# A nanobody against a ChrR-like cupin

A glutamate on a strand of the target, a ChrR-like cupin domain-containing protein, sits cradled in hydrogen bonds from the starting nanobody's CDR2 loop. Nothing here is measured in a lab: the structures and the effects of mutations are all computed predictions.

Target: METENKHKLIKWEEMNWEPGIYENTEMSYLYEDEQGRLCFLVKLHPGSFIPMHDHPRREFAYLIKGDLILNENEVMKEGDFLTAGLAESHDVRTENGALLYVFIDYHVIRQRIVEIETTS

Starting nanobody: EVQLVESGGGLVQPGGSLRLSCAASGFTVSIYFMSWVRQAPGKGLEWVATISPRGSLKDYVDSVKGRFTISRDNAKKSLYLQMNSLRAEDTAVYYCAKIDIFSWSIDYRGQGTLVTVSS

The two are predicted to dock like this:
């Protein structure tokens, strides 16, 4: 059959891993479109910590491997699903490492302008 | 060390064009939203444009739509702003900014490049 197929398959062994936003993390960028939908993987190495943060756009996360501790006492285990939006803040820790699939729809990217200086 | 270095500013007549560049280093440029913001004399910061990590989504403040184009080259770790049909009100210091994907706020910005539009 000679139909043009527009789907996209990314093989695990072909994934491109880059240093992530947070220390001891990596990201593999999977998908982005003109509507502002983003898909990526996040690998958290053992001992990783993602500081308390809010979710101005709803985040959808699936835990592929490992475990996470949210807000000191909520455990997310392999196979669990998490979604967080505005005013649904958490921090994230992992002792043994974790691999997450993340989807976020940014659809509107107008930014609140906040000047933040990073302390050294 | 994170660094953002803007260049390409200058004096230009109304209706003219300029292309601003931003050289980025010290972070994984390809995974960040990047923005241009500007500050006119005596005014606060104004958001100008934002581009997604791979360039699929671009958005602009209404006053520059159709005149300005944001772009990026991740291999060169560079961000650009093509400014056409410049007006006096576009006079400002233009800053390249790294956007924290989670807080949706400016994480870092450079020292800026001055654009003066004067007849």
């Amino acid at each position: 059959m000679e139909t043009e197929n527009k789907h996209k398959l990314i093989k695990w062994e072909e994934m491109n891993w880059e240093p992530g936003i947070y220390e001891n993390t990596e990201m593999s960028y999977l998908y982005e479109d003109e509507q502002g939908r983003l898909c990526f993987l996040v690998k958290l190495h053992p001992g990783s910590f993602i500081p308390m943060h809010d979710h101005p756009r709803r985040e959808f996360a699936y835990l592929i491997k490992g475990d996470l501790i949210l807000n000191e006492n909520e455990v997310m285990k392999e196979g669990d699903f998490l979604t967080a939006g505005l005013a649904e803040s958490h921090d994230v820790r992992t002792e043994n490492g974790a691999l997450l699939y993340v989807f976020i729809d940014y659809h509107v990217i107008r930014q609140r302008i906040v000047e933040i200086e990073t302390t050294s | 060390e994170v660094q953002l270095v803007e260049s390409g500013g200058g004096l230009v007549q109304p209706g003219g064009s300029l292309r601003l560049s931003c050289a980025a280093s010290g972070f994984t440029v390809s995974i960040y939203f990047m923005s241009w913001v500007r500050q006119a004399p005596g005014k606060g910061l104004e958001w100008v444009a934002t581009i997604s990590p791979r360039g699929s989504l671009k958005d602009y403040v209404d006053s520059v739509k159709g005149r300005f184009t944001i772009s990026r080259d991740n291999a060169k770790k560079s961000l650009y702003l093509q400014m056409n049909s410049l007006r006096a009100e576009d006079t400002a210091v233009y800053y390249c900014a790294k956007i924290d994907i989670f807080s949706w706020s400016i994480d870092y910005r450079g020292q800026g490049t001055l654009v003066t539009v004067s007849s």

Numbering is sequential along each chain and follows no antibody scheme. The glutamate is target E32. Nearby, CDR1 lies along target E18 to I21, while CDR3 reaches target Y22, H53 and Y106. Framework residues join the loops in covering the target's C-terminal stretch from I109 onward.

Each mutant is built on the template, the best design so far, and compared with it. Mutations are carried forward only when a mutant becomes the new template.

## CDR1 and the CDR2 turn

The first mutant is F33V, at a CDR1 phenylalanine that rests against target L38 and Y106. It is predicted to weaken binding. Valine still reaches Y106 but loses L38, and binder T50 and L57 both lose target I109. New contacts elsewhere, including a salt bridge from binder D59 to target R110, do not compensate. Valine is probably too small for this hydrophobic patch.

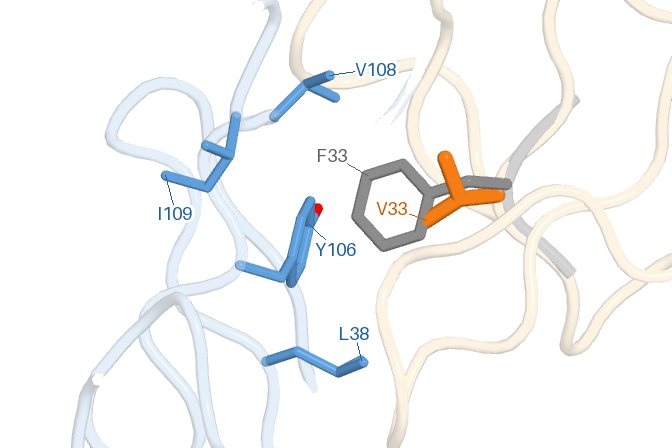
F33V, with the old side chain gray, the new one orange, and target L38, Y106, V108 and I109 blue. Each close-up shows one of several predicted models, with close polar atoms joined by dashes; a bond that most other predictions lack is treated as absent in the text.

S52H replaces a CDR2 serine that hydrogen-bonds to target E32. Binding is predicted to weaken sharply. The model cannot place the histidine reliably, so its contacts are unknown. A plausible explanation is that the ring crowds the turn around the glutamate.

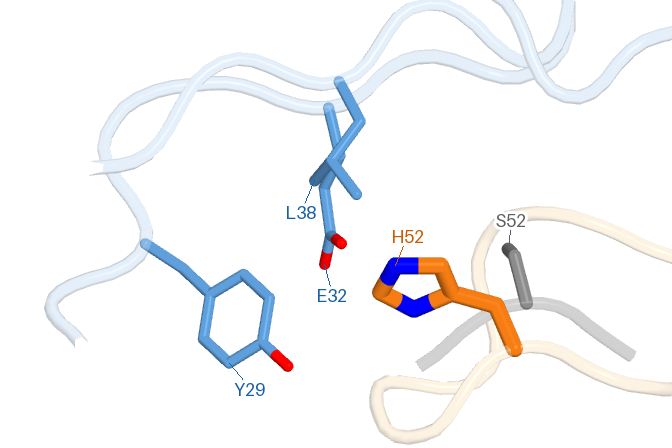
S52H beside target Y29, E32 and L38.

S52A removes only the hydroxyl that the same serine offers to target E32. Predicted binding is essentially unchanged. Alanine lies against E32, and binder I101 gains target F40 and a backbone hydrogen bond to target Y106, while binder F102 loses target H53. Together with the histidine result, this suggests that fit matters more here than the hydrogen bond.

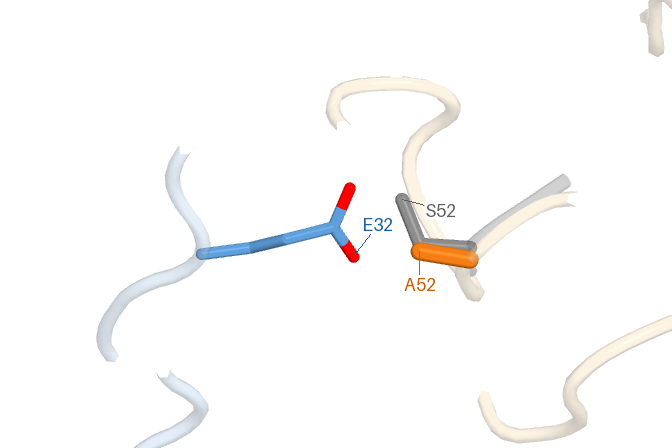
S52A with target E32.

Further along the turn, S56D changes a serine that touches target E32 and D33 and hydrogen-bonds to E32 through both backbone and side chain. The mutation is predicted to weaken binding greatly, and no dependable pose emerges. Target E32, D33 and E34 form an acidic run, which would likely repel an added carboxylate.

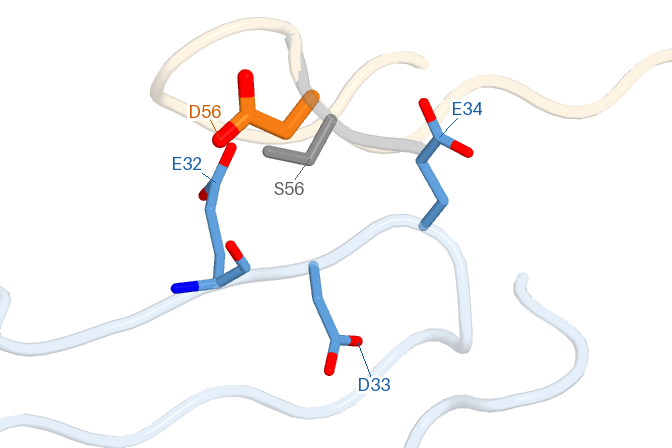
S56D near target E32, D33 and E34.

## The CDR loops and the rim of the site

In R54I/D107L, the original arginine forms a salt bridge with target E18 and lies against Y29 and E32, whereas the aspartate only grazes target I116 and T118. The pair is predicted to weaken binding. The pose shifts, and binder I54 keeps E32 but loses E18 and Y29. Binder S30 also lets go of E18, and L107 brushes target I21. Losing the hold on E18 may be the cost, though the two mutations are not separated.

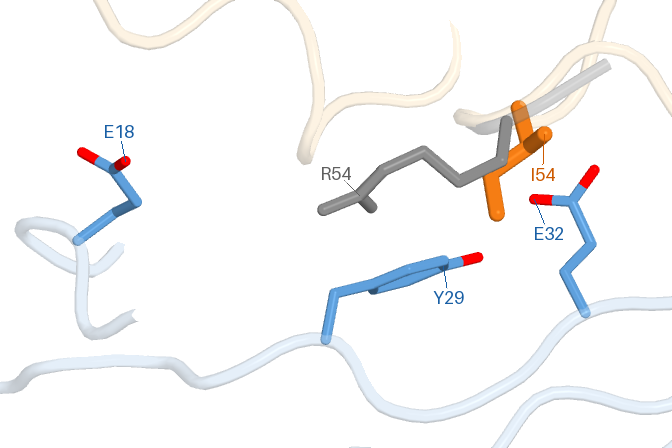
R54I among target E18, Y29 and E32.

F33P/F102H replaces two phenylalanines, the first against target L38 and Y106, the second against target Y22 and H53. Predicted binding weakens. With no trustworthy pose, contacts cannot assign the blame. Proline could disturb the CDR1 backbone, and histidine makes the CDR3 tip more polar.

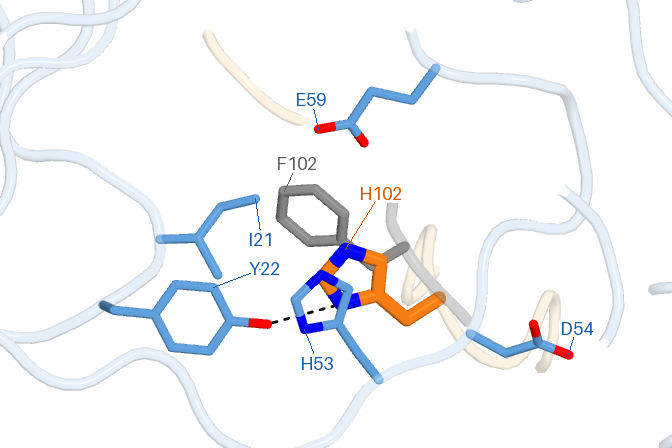
F102H with target I21, Y22, H53, D54 and E59.

I31V/S56G shortens an isoleucine lying on target G20 and I21 and removes the serine side chain that bonds to target E32. Together they leave predicted binding about where it was. Binder V31 now meets target M27, and G56 retains only the backbone bond to E32. In CDR3, D100 and I101 gain hydrogen bonds to target Y22 and Y106, respectively. Both mutations may be harmless here, or their effects may cancel.

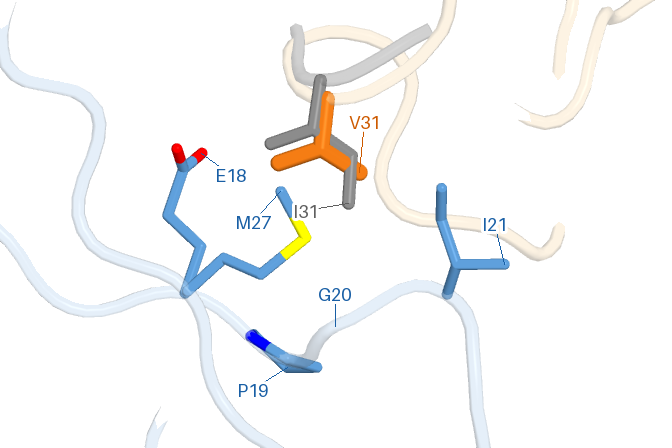
I31V beside target E18, P19, G20, I21 and M27.

Y108V alters a tyrosine at the end of CDR3 that only skims target T118. It is predicted to strengthen binding, and this mutant becomes the template. Valine stays peripheral, just reaching target T118 and T119. Elsewhere, binder D59 gains a salt bridge with target R110, D100 meets target I21 and I101 meets target F40, while F102 leaves target H53. The valine's own contacts do not explain the gain, which may come from how CDR3 settles.

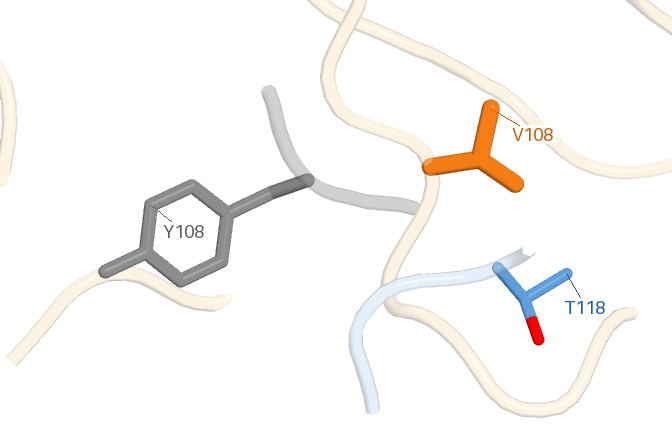
Y108V next to target T118.

## The acidic run and the patch around target Y106

S56G is now made alone on the Y108V template, removing the side chain that bonds to target E32 and touches D33. Binding is predicted to weaken sharply. Glycine keeps the backbone bond to E32 and adds one to the backbone of target E34, but binder W47 loses target Q111 and F102 loses target M27. A looser turn is a possible cause. Since S56G was tolerated alongside I31V on the earlier template, its cost seems to depend on the surrounding sequence.

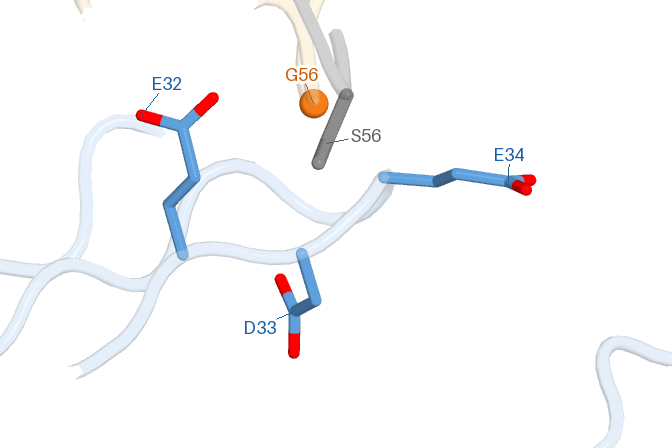
S56G near target E32, D33 and E34.

R54L exchanges the arginine that pairs with target E18 and leans on Y29 and E32. This is predicted to weaken binding. Leucine preserves the Y29 and E32 contacts, including the backbone bond, but cannot form the salt bridge. Binder D100 and I101 also lose target I21 and F40. As with the isoleucine mutant, a purely aliphatic side chain appears to be an incomplete substitute.

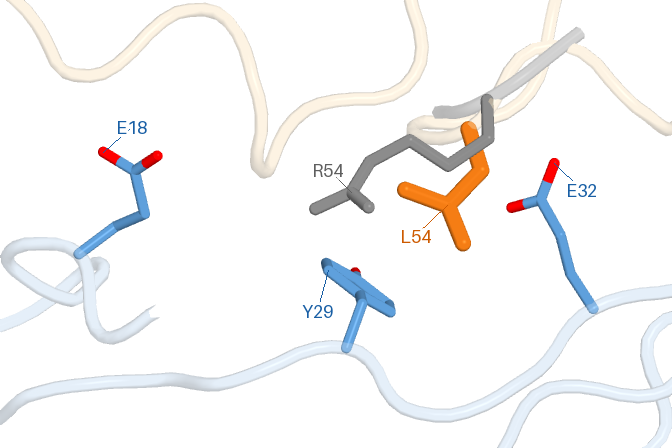
R54L among target E18, Y29 and E32.

R54Y/W104S changes the same arginine along with a CDR3 tryptophan that spans target P56, R57, Y106, I109 and Q111 and hydrogen-bonds to Q111. Predicted binding holds about level. Binder Y54 loses E18 but keeps Y29 and E32, adding a hydrogen bond to the Y29 backbone. Binder S104 touches only P56, while I101 gains target M27 and L38. Tyrosine's polar contact may stand in for the salt bridge, or the smaller residue at 104 may offset a loss at 54.

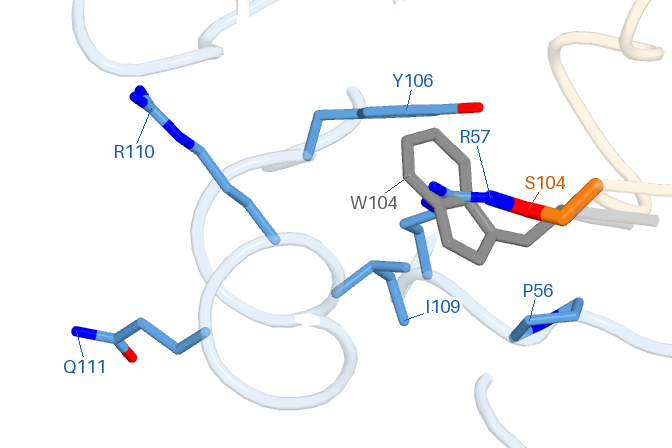
W104S with target P56, R57, Y106, I109, R110 and Q111.

F33I/V108H replaces the phenylalanine, which in this template touches target L38, Y106 and I109, and the valine that grazes target T118 and T119. The combination is predicted to weaken binding greatly. Binder I33 holds only Y106, and H108 finds no lasting partner. Binder W47, T50 and Y60 lose contacts with target Q111, I109 and R110, respectively. The grip on the C-terminal stretch seems to loosen, but this mutant alone cannot show which mutation is responsible.

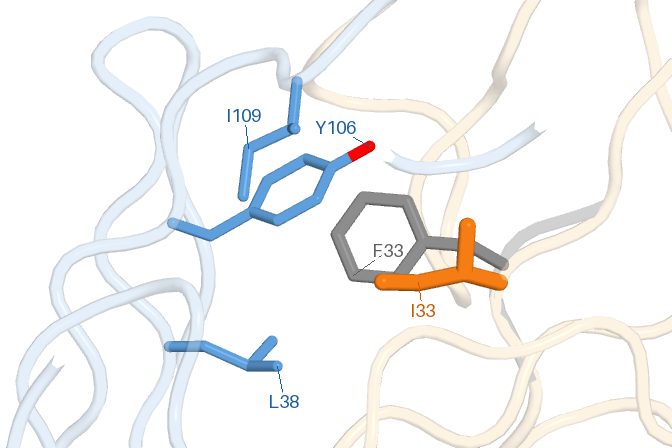
F33I beside target L38, Y106 and I109.

S56A takes away the hydroxyl that bonds to target E32 while leaving a methyl group. It is predicted to weaken binding. Alanine keeps the backbone bond and still touches E32 and D33, though binder Y60 loses its bond to target R110 and F102 loses target M27. On this template serine does best, alanine worse and glycine much worse, suggesting that both the hydroxyl and the restraint of a side chain contribute.

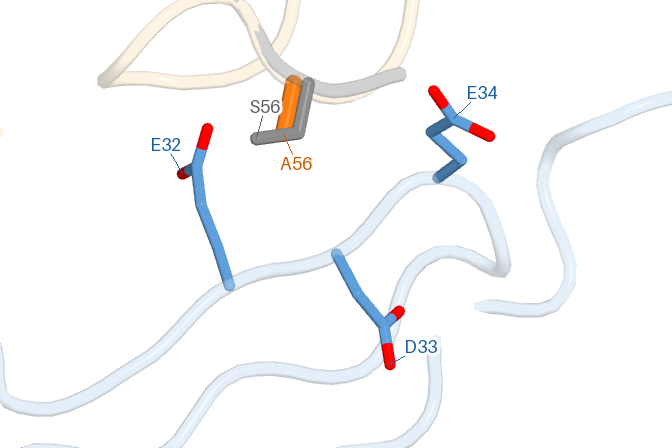
S56A near target E32, D33 and E34.

Y32L/P53R changes a CDR1 tyrosine resting on target I21 and a CDR2 proline set against target Y29 and L38. Predicted binding weakens severely, and neither new residue can be placed with confidence. A long, charged arginine may fit poorly where proline shapes the turn, although losing the tyrosine could also matter.

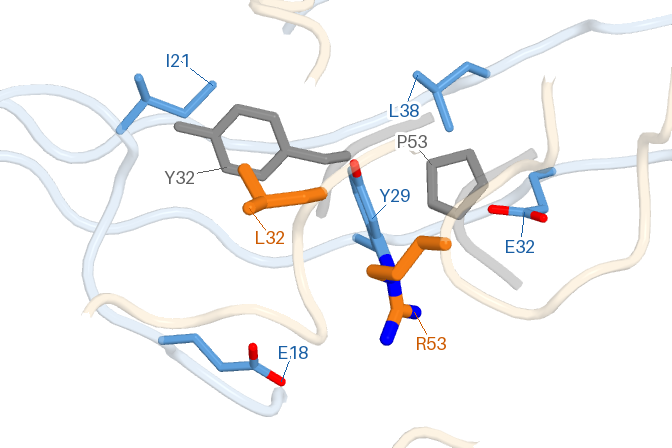
Y32L/P53R with target E18, I21, Y29, E32 and L38.

F33I comes next by itself, replacing the ring that touches target L38, Y106 and I109. Binding is predicted to stay about the same. Isoleucine retains only Y106, as valine did, so contacts do not explain why it fares better; its extra bulk or the different template may help. The result points to V108H as the damaging part of F33I/V108H, at least in that pairing.

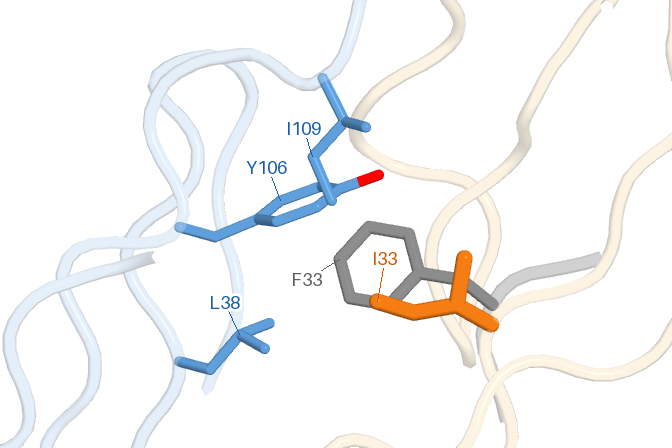
F33I with target L38, Y106 and I109.

## The CDR3 tip and the CDR2 turn

G55K/S103L replaces a glycine whose backbone bonds to target E32 and a serine in light contact with target D54 and P56. The pair is predicted to weaken binding by a wide margin. Binder K55 keeps the backbone bond, and L103 gains target H53 and a backbone bond to target R112. However, binder T28 loses its bond to target P19, and D100 leaves target I21. Lysine may strain the turn, or leucine may displace the loops.

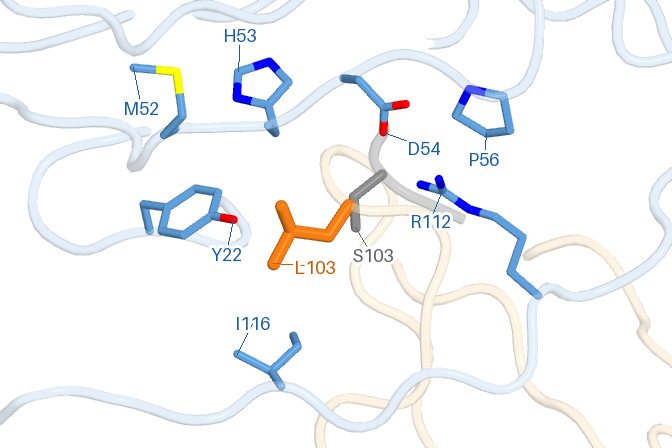
S103L among target Y22, H53, D54, P56 and R112.

D100N/W104G neutralizes an aspartate lying against target I21 and removes the tryptophan side chain that covers target P56, R57, Y106, I109 and Q111. Binding is predicted to strengthen, and both mutations join Y108V in the template. Binder N100 keeps I21 and hydrogen-bonds to target Y22, while G104 makes only glancing contact with P56, Y106 and Q111. The neutral amide may suit its partly hydrophobic surroundings, and glycine may let CDR3 settle more comfortably. Neither is tested alone, so the credit belongs to the pair.

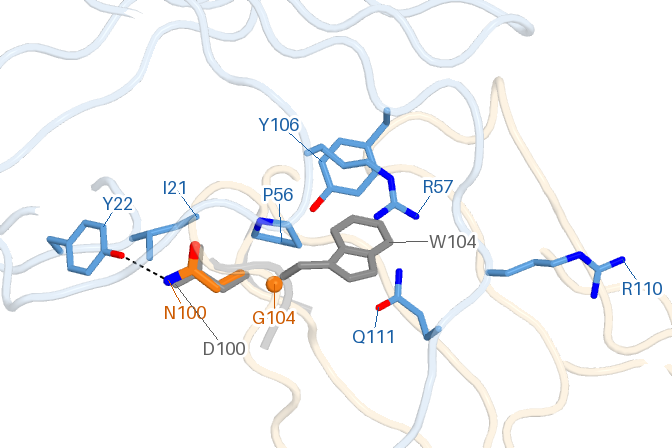
D100N/W104G with target I21, Y22, P56, R57, Y106 and Q111.

S52G strips the side chain from the serine at 52, which still hydrogen-bonds to target E32. It is predicted to weaken binding. Glycine hardly reaches E32, and binder S56 loses its side-chain bond to that glutamate, although L57 gains a backbone bond to it. Given the alanine and histidine results on the starting template, this position probably needs a small side chain to support the turn.

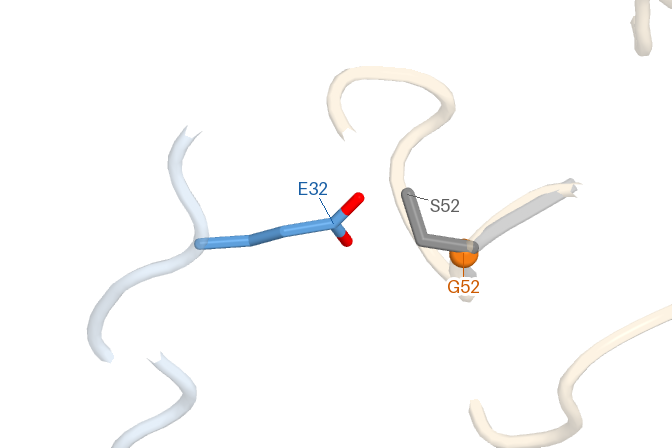
S52G with target E32.

## The whole interface

The best design is D100N/W104G/Y108V. It is predicted to bind far more strongly than the starting nanobody, with moderate confidence in the modelled interface.

Final nanobody: EVQLVESGGGLVQPGGSLRLSCAASGFTVSIYFMSWVRQAPGKGLEWVATISPRGSLKDYVDSVKGRFTISRDNAKKSLYLQMNSLRAEDTAVYYCAKINIFSGSIDVRGQGTLVTVSS

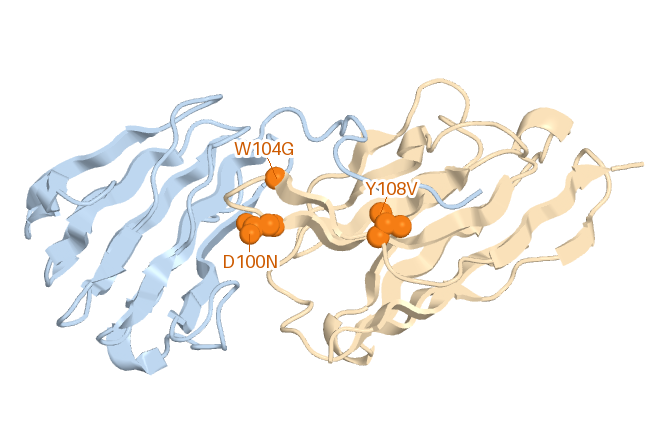
The final complex, with the target pale blue, the binder pale orange, and the changes D100N, W104G and Y108V as orange spheres.

The predictions favor a compact CDR2 turn around target E32, with serine or alanine at binder position 52 and serine at 56. Binder P53 and G55 are safest kept, although each was changed only in a double mutant. At 54 they favor arginine, which pairs with target E18 while lying along Y29; tyrosine is tolerated there in combination with W104S. Position 33 suits a sizeable hydrophobic residue, phenylalanine or isoleucine, against target Y106.

In CDR3, the favored combination is asparagine at 100 with glycine at 104, plus valine at the peripheral position 108. In that setting, binder I101 and F102 provide the hydrophobic contact with target F40, and F102 also meets target I21, Y22, M27 and V42. Binder V37, L45, W47 and I106 surround target I113, and binder D59 and D62 pair with target R110, though these positions were not varied.

The predictions argue against negative charge at binder position 56, histidine or glycine at 52, aliphatic residues at 54, valine at 33 and probably histidine at 108. Trimming the serine at 56 is also risky. Broad contact alone is a poor guide to what to keep: the best design does without the large tryptophan at 104, yet retains the small serines around target E32.